# Editing a minibinder against Neorickettsia ribonuclease P protein

The target is the protein component of ribonuclease P from Neorickettsia: MRLRGVKILSGRTFRYYQCNSFGCRSGSILLLISRGTTVEPVVGFIVTKKVGSAVKRNKVRRKLRGLLPFLVSMKKLLNRAYIFIPSPASVFSDFSAMREDVLSCLERAGRSH

The starting design was a 63-residue minibinder: NEEEEEEREIQRGLDEVLEEILESDGEVSEEMERRLKYYKERAKKHGVKLSVFEEEILKYVLE

In silico complex, binder last:
């Protein structure tokens, strides 16, 4: 699957980036960000069964995917790989709250340079 | 040597499961959880260090 301005992380590209990841947690979101650069922003998700039923996992995944166009348009994604890992609490996060958590992680990652 | 081979086997096994998760749009199946637990336990038994990235994922999946 492909979103405008961002590539969805595949298994082959995952191995390339994992050894240099930076991790940041805010609220219901753990965000892992590669230290190495990519040609374009690359995104992946890991949604565990702790999040809840399949319906709940799909809703959380859709919310995270829905953030991507916003993050791209606001130029919040660098040429790096990003892996989003929602916690069980993310089931109770609306789109706005989840957006704030993700933006907080991205801001902190930028300061760790 | 055998310790280096064991480390590579464990790392390859973890990478394979993580690749499958990413290819499945982030869904983690029961079978995938069992494989992650298996390689986590092998790493512990053989003193193989996992990356911070791997430790965080295993924590979220298995705990």
């Amino acid at each position: 699957m492909r979103l405008r301005g961002v590539k969805i992380l595949s298994g082959r590209t995952f191995r390339y980036y994992q050894c240099n990841s930076f991790g940041c947690r805010s609220g219901s979101i753990l965000l892992l960000i590669s230290r190495g650069t990519t040609v374009e922003p690359v995104v992946g998700f890991i949604v565990t069964k702790k999040v809840g039923s399949a319906v709940k996992r799909n809703k959380v995944r859709r919310k995270l995917r829905g953030l991507l166009p916003f993050l791209v348009s606001m130029k919040k994604l660098l040429n790096r790989a990003y892996i989003f890992i929602p916690s069980p609490a993310s089931v109770f996060s609306d789109f706005s709250a989840m957006r704030e958590d993700v933006l907080s992680c991205l801001e902190r990652a930028g300061r760790s340079h | 040597n055998e310790e280096e081979e064991e480390e590579r086997e464990i790392q390859r096994g973890l990478d394979e499961v993580l690749e499958e998760i990413l290819e499945s749009d982030g869904e983690v199946s029961e079978e995938m959880e069992r494989r992650l637990k298996y390689y986590k336990e092998r790493a512990k038994k053989h003193g193989v260090k996992l990356s911070v990235f791997e430790e965080e994922i295993l924590k979220y999946v298995l705990e």

The site combined hydrophobic and basic surfaces. The binder's first helix lay against target L9, G11, F14, R15 and I46, and the acidic loop after it met V47, T48, R57, R61 and R65. The third helix covered strand residues including L30, L32, I83 and I85, with R25 alongside, and the binder's tail reached K50.

All structures and changes in binding described here were computed, not measured.

## 1. L18M, E56R, E63D

The variant with L18M, E56R and E63D had essentially unaltered predicted affinity. Binder M18 reached target I46 as well as F14, and D63 kept the backbone hydrogen bond to K50. R56 gave up the salt bridge to target R25 and only grazed the nearby strands, while binder Y60 also left R25. Either those contacts mattered little or the edits offset one another.

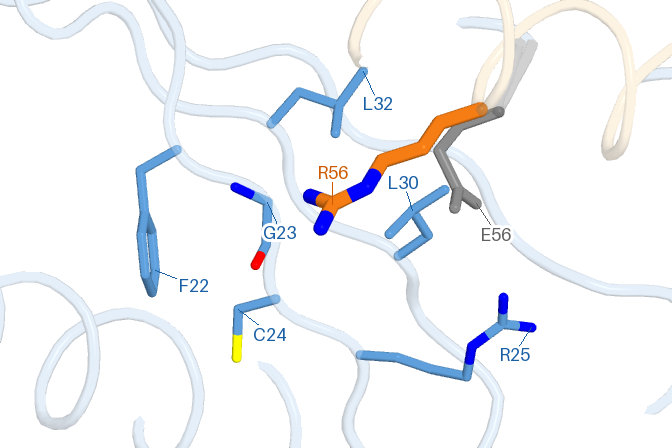
E56R near target F22, G23, R25 and L32, with the old side chain gray, the new one orange and target residues blue. The close-ups each come from a single predicted structure, whose polar contacts are dashed; the text follows the consensus of the predictions, so the two can differ.

## 2. Y60W

Y60W was made in the binder's third helix, and the computed outcome was no real change. Tryptophan lost the tyrosine's hydrogen bond to target R25 but still lay against R25, L30, I85 and S87, and added P86. The larger ring brought no evident benefit.

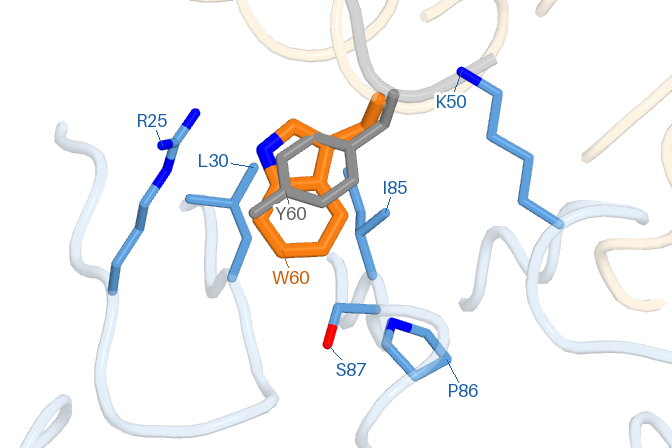
Y60W with target R25, L30, I85, P86 and S87.

## 3. E30D, Y60F

In the E30D, Y60F variant, the modelled interaction was preserved. D30, in the binder's second helix, formed a salt bridge to target K49, which the glutamate had only brushed. F60 kept the ring's packing without the hydrogen bond to target R25, again suggesting that the hydroxyl was dispensable.

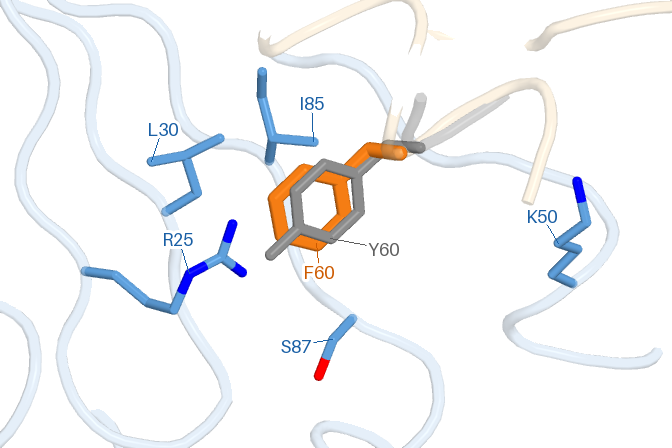
Y60F with target R25, L30, I85 and S87.

## 4. V61F

Predicted affinity after V61F stood below that of the best design so far, still the starting sequence. Binder V61 had rested on target T48 from the end of the third helix. A phenyl ring may be too bulky there, although the variant could not be placed reliably enough to show this.

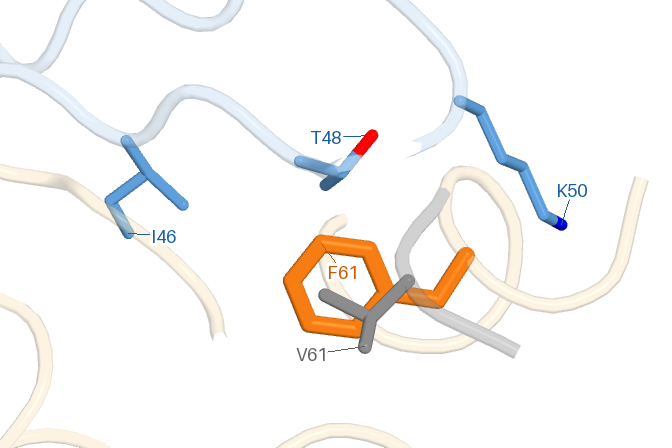
V61F with target I46, T48 and K50.

## 5. V28Y, F53R, L62Q

Modelling suggested that, with V28Y, F53R and L62Q, the binder lost affinity. Its V28 had touched target T48, L62 had skimmed K50, and F53 had nestled among F14, Q18, S21, L32 and I83. Putting a charge into that largely nonpolar patch is a plausible cost, but the binding mode was uncertain and the edits cannot be separated.

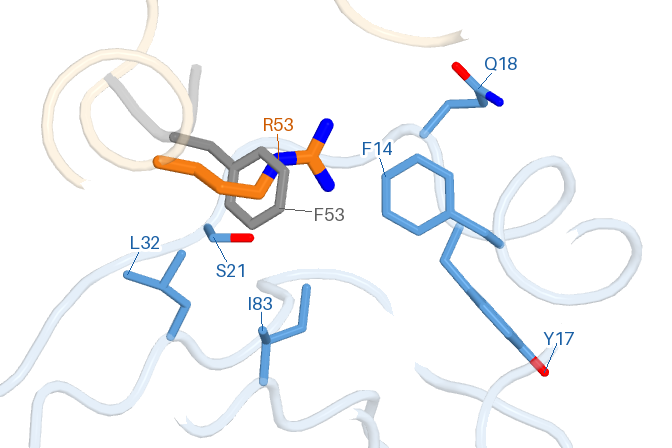
F53R with target F14, Q18, S21, L32 and I83.

## 6. E27K

E27K compromised predicted affinity. The glutamate in the binder's loop had formed salt bridges with target R57 and R61. Lysine would replace that attraction with repulsion, a likely explanation, though no dependable model of the complex emerged.

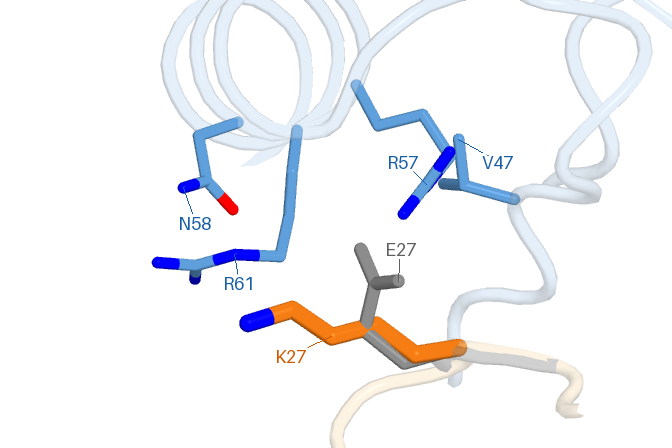
E27K with target V47, R57 and R61.

## 7. I21F

I21F was introduced into the first helix, and the computed result was a decline. Binder I21 had sat against target I46. Phenylalanine is also hydrophobic, so size or shape was the probable difficulty, but its placement remained unresolved.

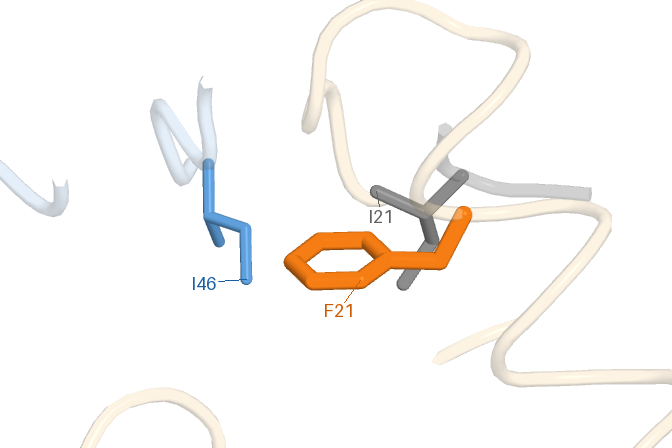
I21F beside target I46.

## 8. F53Y, L62P, E63R

In the F53Y, L62P, E63R variant, the predicted interaction was weakened, and the binder's position was uncertain. Tyrosine could have crowded the patch around target F14 and L32. Proline could equally have distorted the end of the third helix, and R63 brought positive charge to the residue whose backbone had bonded to target K50. No single edit can be blamed.

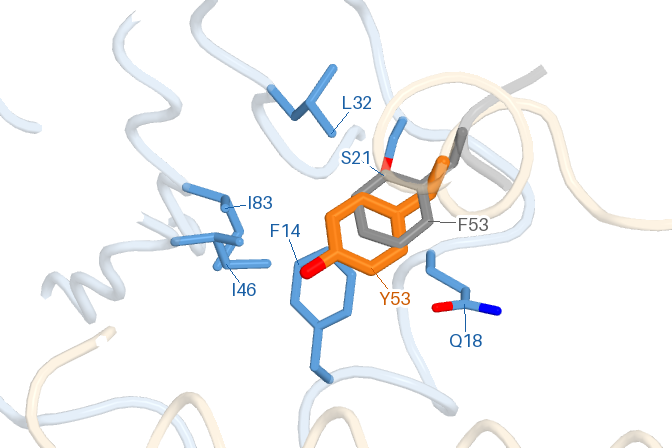
F53Y with target F14, Q18, L32 and I83.

## 9. L22V

Expected affinity after L22V fell below that of the best design so far. Binder L22 had fitted against target L9 and F14. Valine is shorter and less comfortable in a helix, and either property might have mattered; the model was too uncertain to tell.

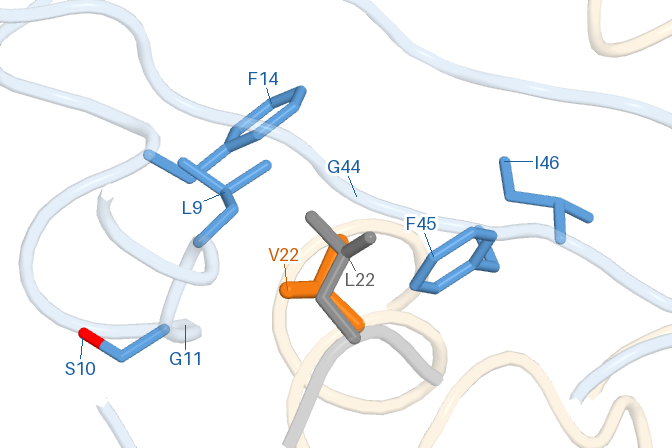
L22V with target L9, G11, F14 and I46.

## 10. E23D, E56A

Modelling suggested that the binder retained its affinity upon E23D and E56A. D23 kept the hydrogen bond to the backbone of target G11. A56 traded the salt bridge with target R25 for contact with L32, and binder K59 no longer lay near the like-charged R25. As in variant 1, the bridge appeared expendable in this background.

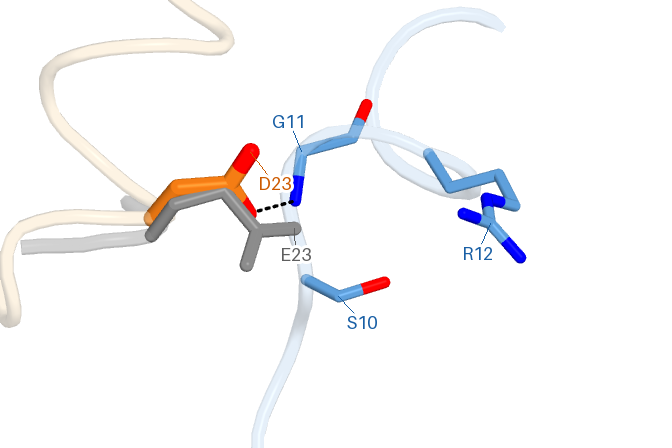
E23D with target S10, G11 and R12.

## 11. E19D, E30Q, F53M

Predicted affinity with E19D, E30Q and F53M was about the same. Binder D19 stayed against target G11 but lost the salt bridge to R15, Q30 remained marginal to K49, and binder D25 lost its backbone hydrogen bond to R61. M53 reproduced the phenylalanine's contacts, suggesting that this position did not need an aromatic ring.

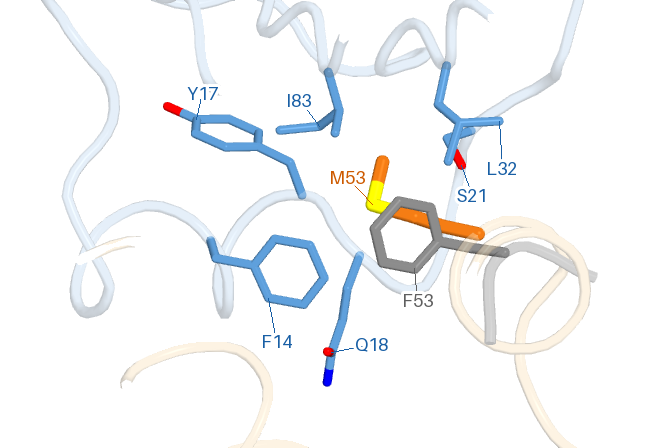
F53M with target F14, Q18, S21, L32 and I83.

## 12. Y60A

Y60A was made next, and the computed outcome was a large improvement. The tyrosine's hydrogen bond to target R25 and its packing against R25, L30, I85 and S87 disappeared, leaving alanine in glancing contact with T48, K50 and I85. Binder V28 also left T48.

These losses do not explain the gain. Since tyrosine, tryptophan and phenylalanine had all behaved alike, one inference is that any large ring here hindered the seating of the third helix. Y60A was carried forward in the best design so far.

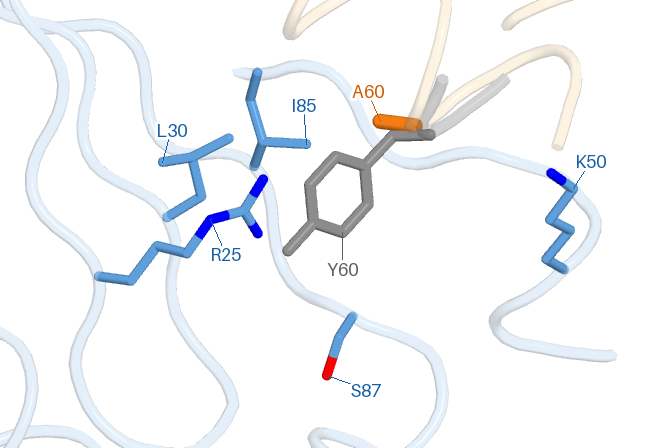
Y60A with target R25, L30, K50, I85 and S87.

## 13. L22E

In the L22E variant, the modelled interaction was greatly weakened. The glutamate touched target L9 and S10 but left F14. Binder I21 also lost target I46, and D15 its hydrogen bond to Q18. A carboxylate at this hydrophobic spot probably unsettled the first helix's fit.

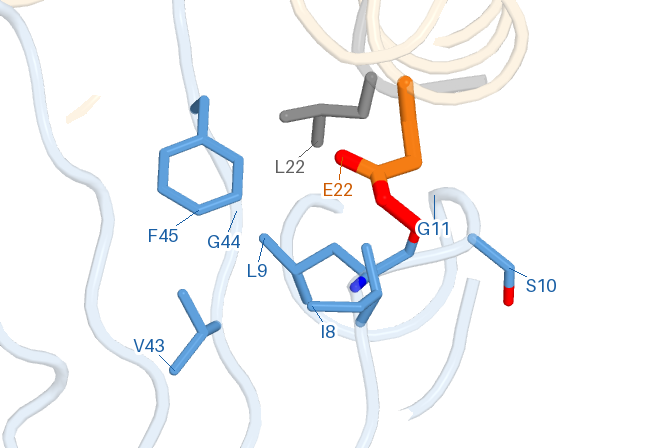
L22E with target L9, S10, G11 and F45.

## 14. E27S, E56D, E63N

Predicted affinity after E27S, E56D and E63N stood far below that of the best design so far, and no trustworthy placement was found. Serine could not replace binder E27's salt bridges to target R57 and R61, which recalls E27K. However, binder E56, now lying against target L30 and L32 while pairing with R25, was also shortened, and the tail by K50 lost a negative charge. The cost may have been shared.

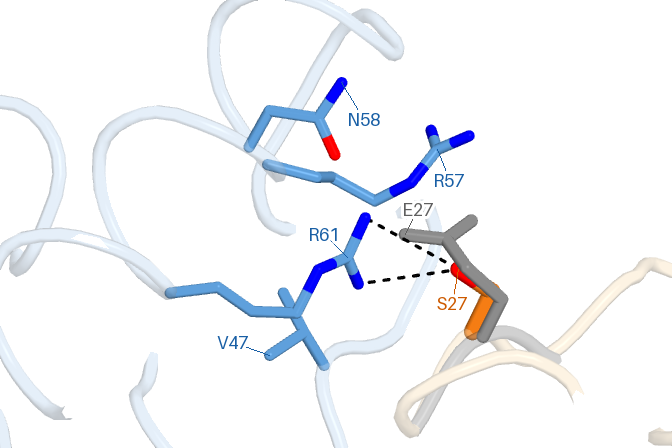
E27S with target V47, R57 and R61.

## 15. L22Y

Modelling suggested that L22Y cost the binder affinity. Tyrosine kept target L9 and reached I46 and I83, but lost F14. Binder E23 regained a hydrogen bond to the G11 backbone, without rescuing the variant. With valine and glutamate also disfavored, the position seemed to need leucine's shape as well as its hydrophobicity.

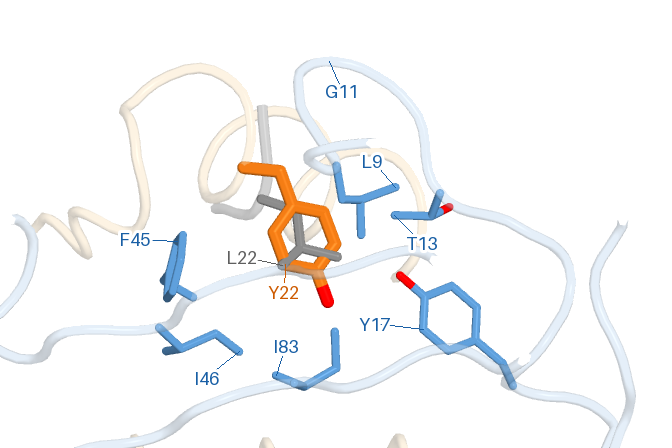
L22Y with target L9, Y17, I46 and I83.

## 16. L22V, F53N

L22V with F53N severely compromised predicted affinity. Binder V22 contacted target L9, S10, G11 and F14, though this edit alone had already been unfavorable in the starting design. N53 hydrogen-bonded to the backbone of target S21 but abandoned F14, Q18, L32 and I83. Binder E56 also lost L32, while L62 gained a backbone hydrogen bond to K50. The new polar contacts apparently could not make up for poorer hydrophobic packing.

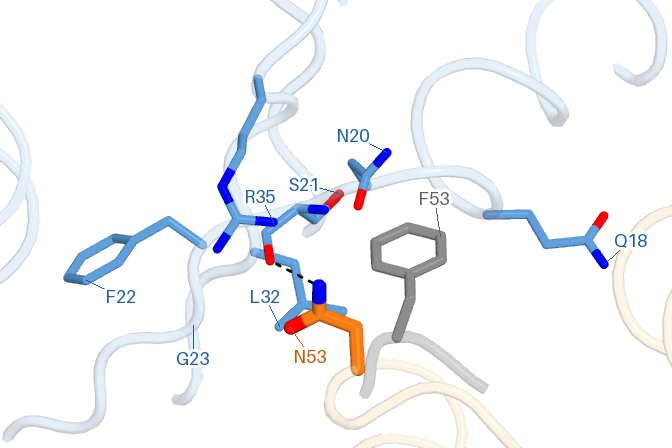
F53N with target Q18, S21, F22 and L32.

## 17. E23D, F53V

E23D and F53V were made together, and the computed outcome was an improvement. Binder D23 hydrogen-bonded to the backbone of target G11, which E23 only grazed in this background. V53 gave up target I83 but held F14, Q18, S21 and L32, staying on the hydrophobic patch that asparagine had left. Either edit could have contributed, and both joined Y60A in the best design so far.

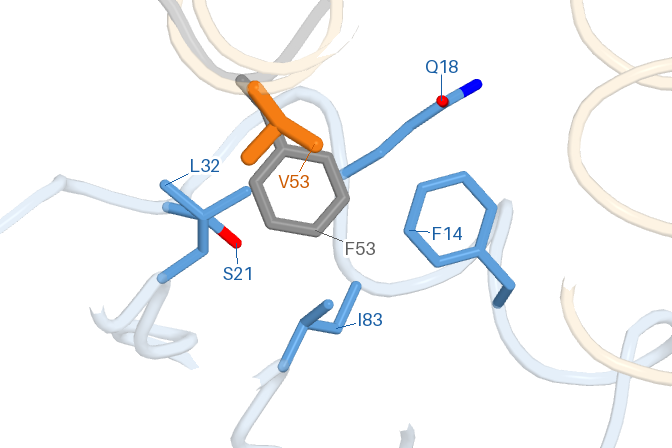
F53V with target F14, Q18, S21, L32 and I83.

## 18. N1S, D15N, L18I

In the N1S, D15N, L18I variant, the predicted interaction was strengthened. Binder residue 1 had no stable target contact before or after. N15 lost the aspartate's hydrogen bond to target Q18 and only skimmed F14, R15 and Q18, while I18 lay against F14 as leucine had. The contacts do not account for the gain. All three edits were kept.

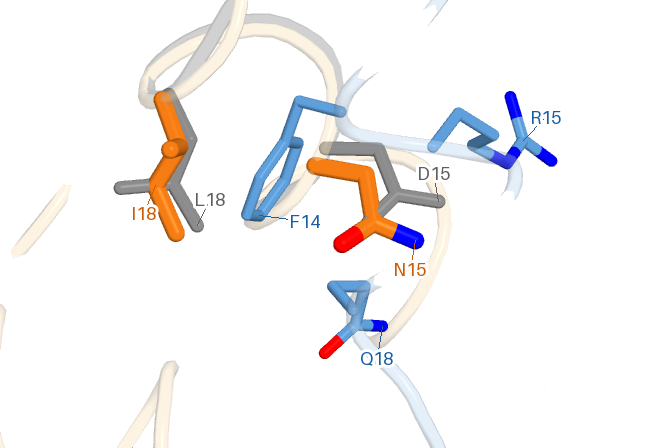
D15N and L18I with target F14, R15 and Q18.

## The resulting design and what the target favors

Variant 18 was the best overall. It carried N1S, D15N, L18I, E23D, F53V and Y60A, and had a confidently modelled interface and far better predicted binding than the starting design.

Its sequence was: SEEEEEEREIQRGLNEVIEEILDSDGEVSEEMERRLKYYKERAKKHGVKLSVVEEEILKAVLE

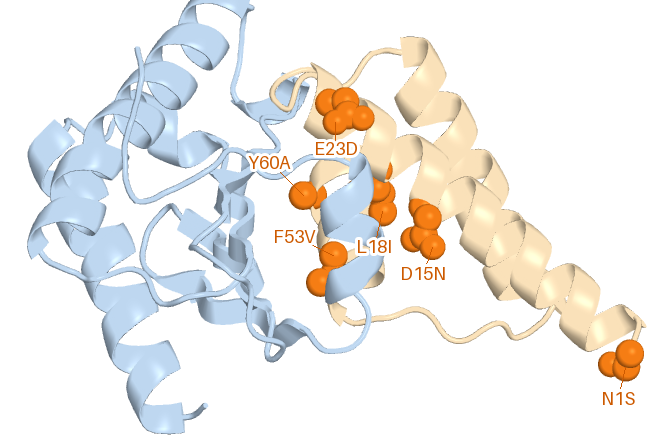
The whole final complex, with the target pale blue, the binder pale orange and side chains that differ from the start as orange spheres.

The predictions favor a hydrophobic core of modest aliphatic side chains. Binder I18, L22 and V53 gathered around target F14, I21 and I57 met I46, V53 and I57 covered L32, and V61 rested on T48. Leucine was preferred at 22 over every replacement tried. Position 53 accepted phenylalanine, methionine or valine, whereas variants with arginine, tyrosine or asparagine there did worse, always alongside other edits.

Around that core, the models favor acidic groups facing the target's arginines. Binder E27 paired with R57 and R61, and D25, which was never edited, with R61 and R65. The bridges from binder E19 to R15 and E56 to R25 seemed less important, at least in the starting design. Hydrogen bonds completed the interface: binder D23 and G26 to the backbones of target G11 and V47, S51 to Q18, and the backbones of A60 and E63 to K50.

Above all, the predictions favor alanine over an aromatic ring at binder position 60, despite the contacts this sacrifices. They also argue against phenylalanine at 21 or 61, a carboxylate at 22 and a positive charge at 27.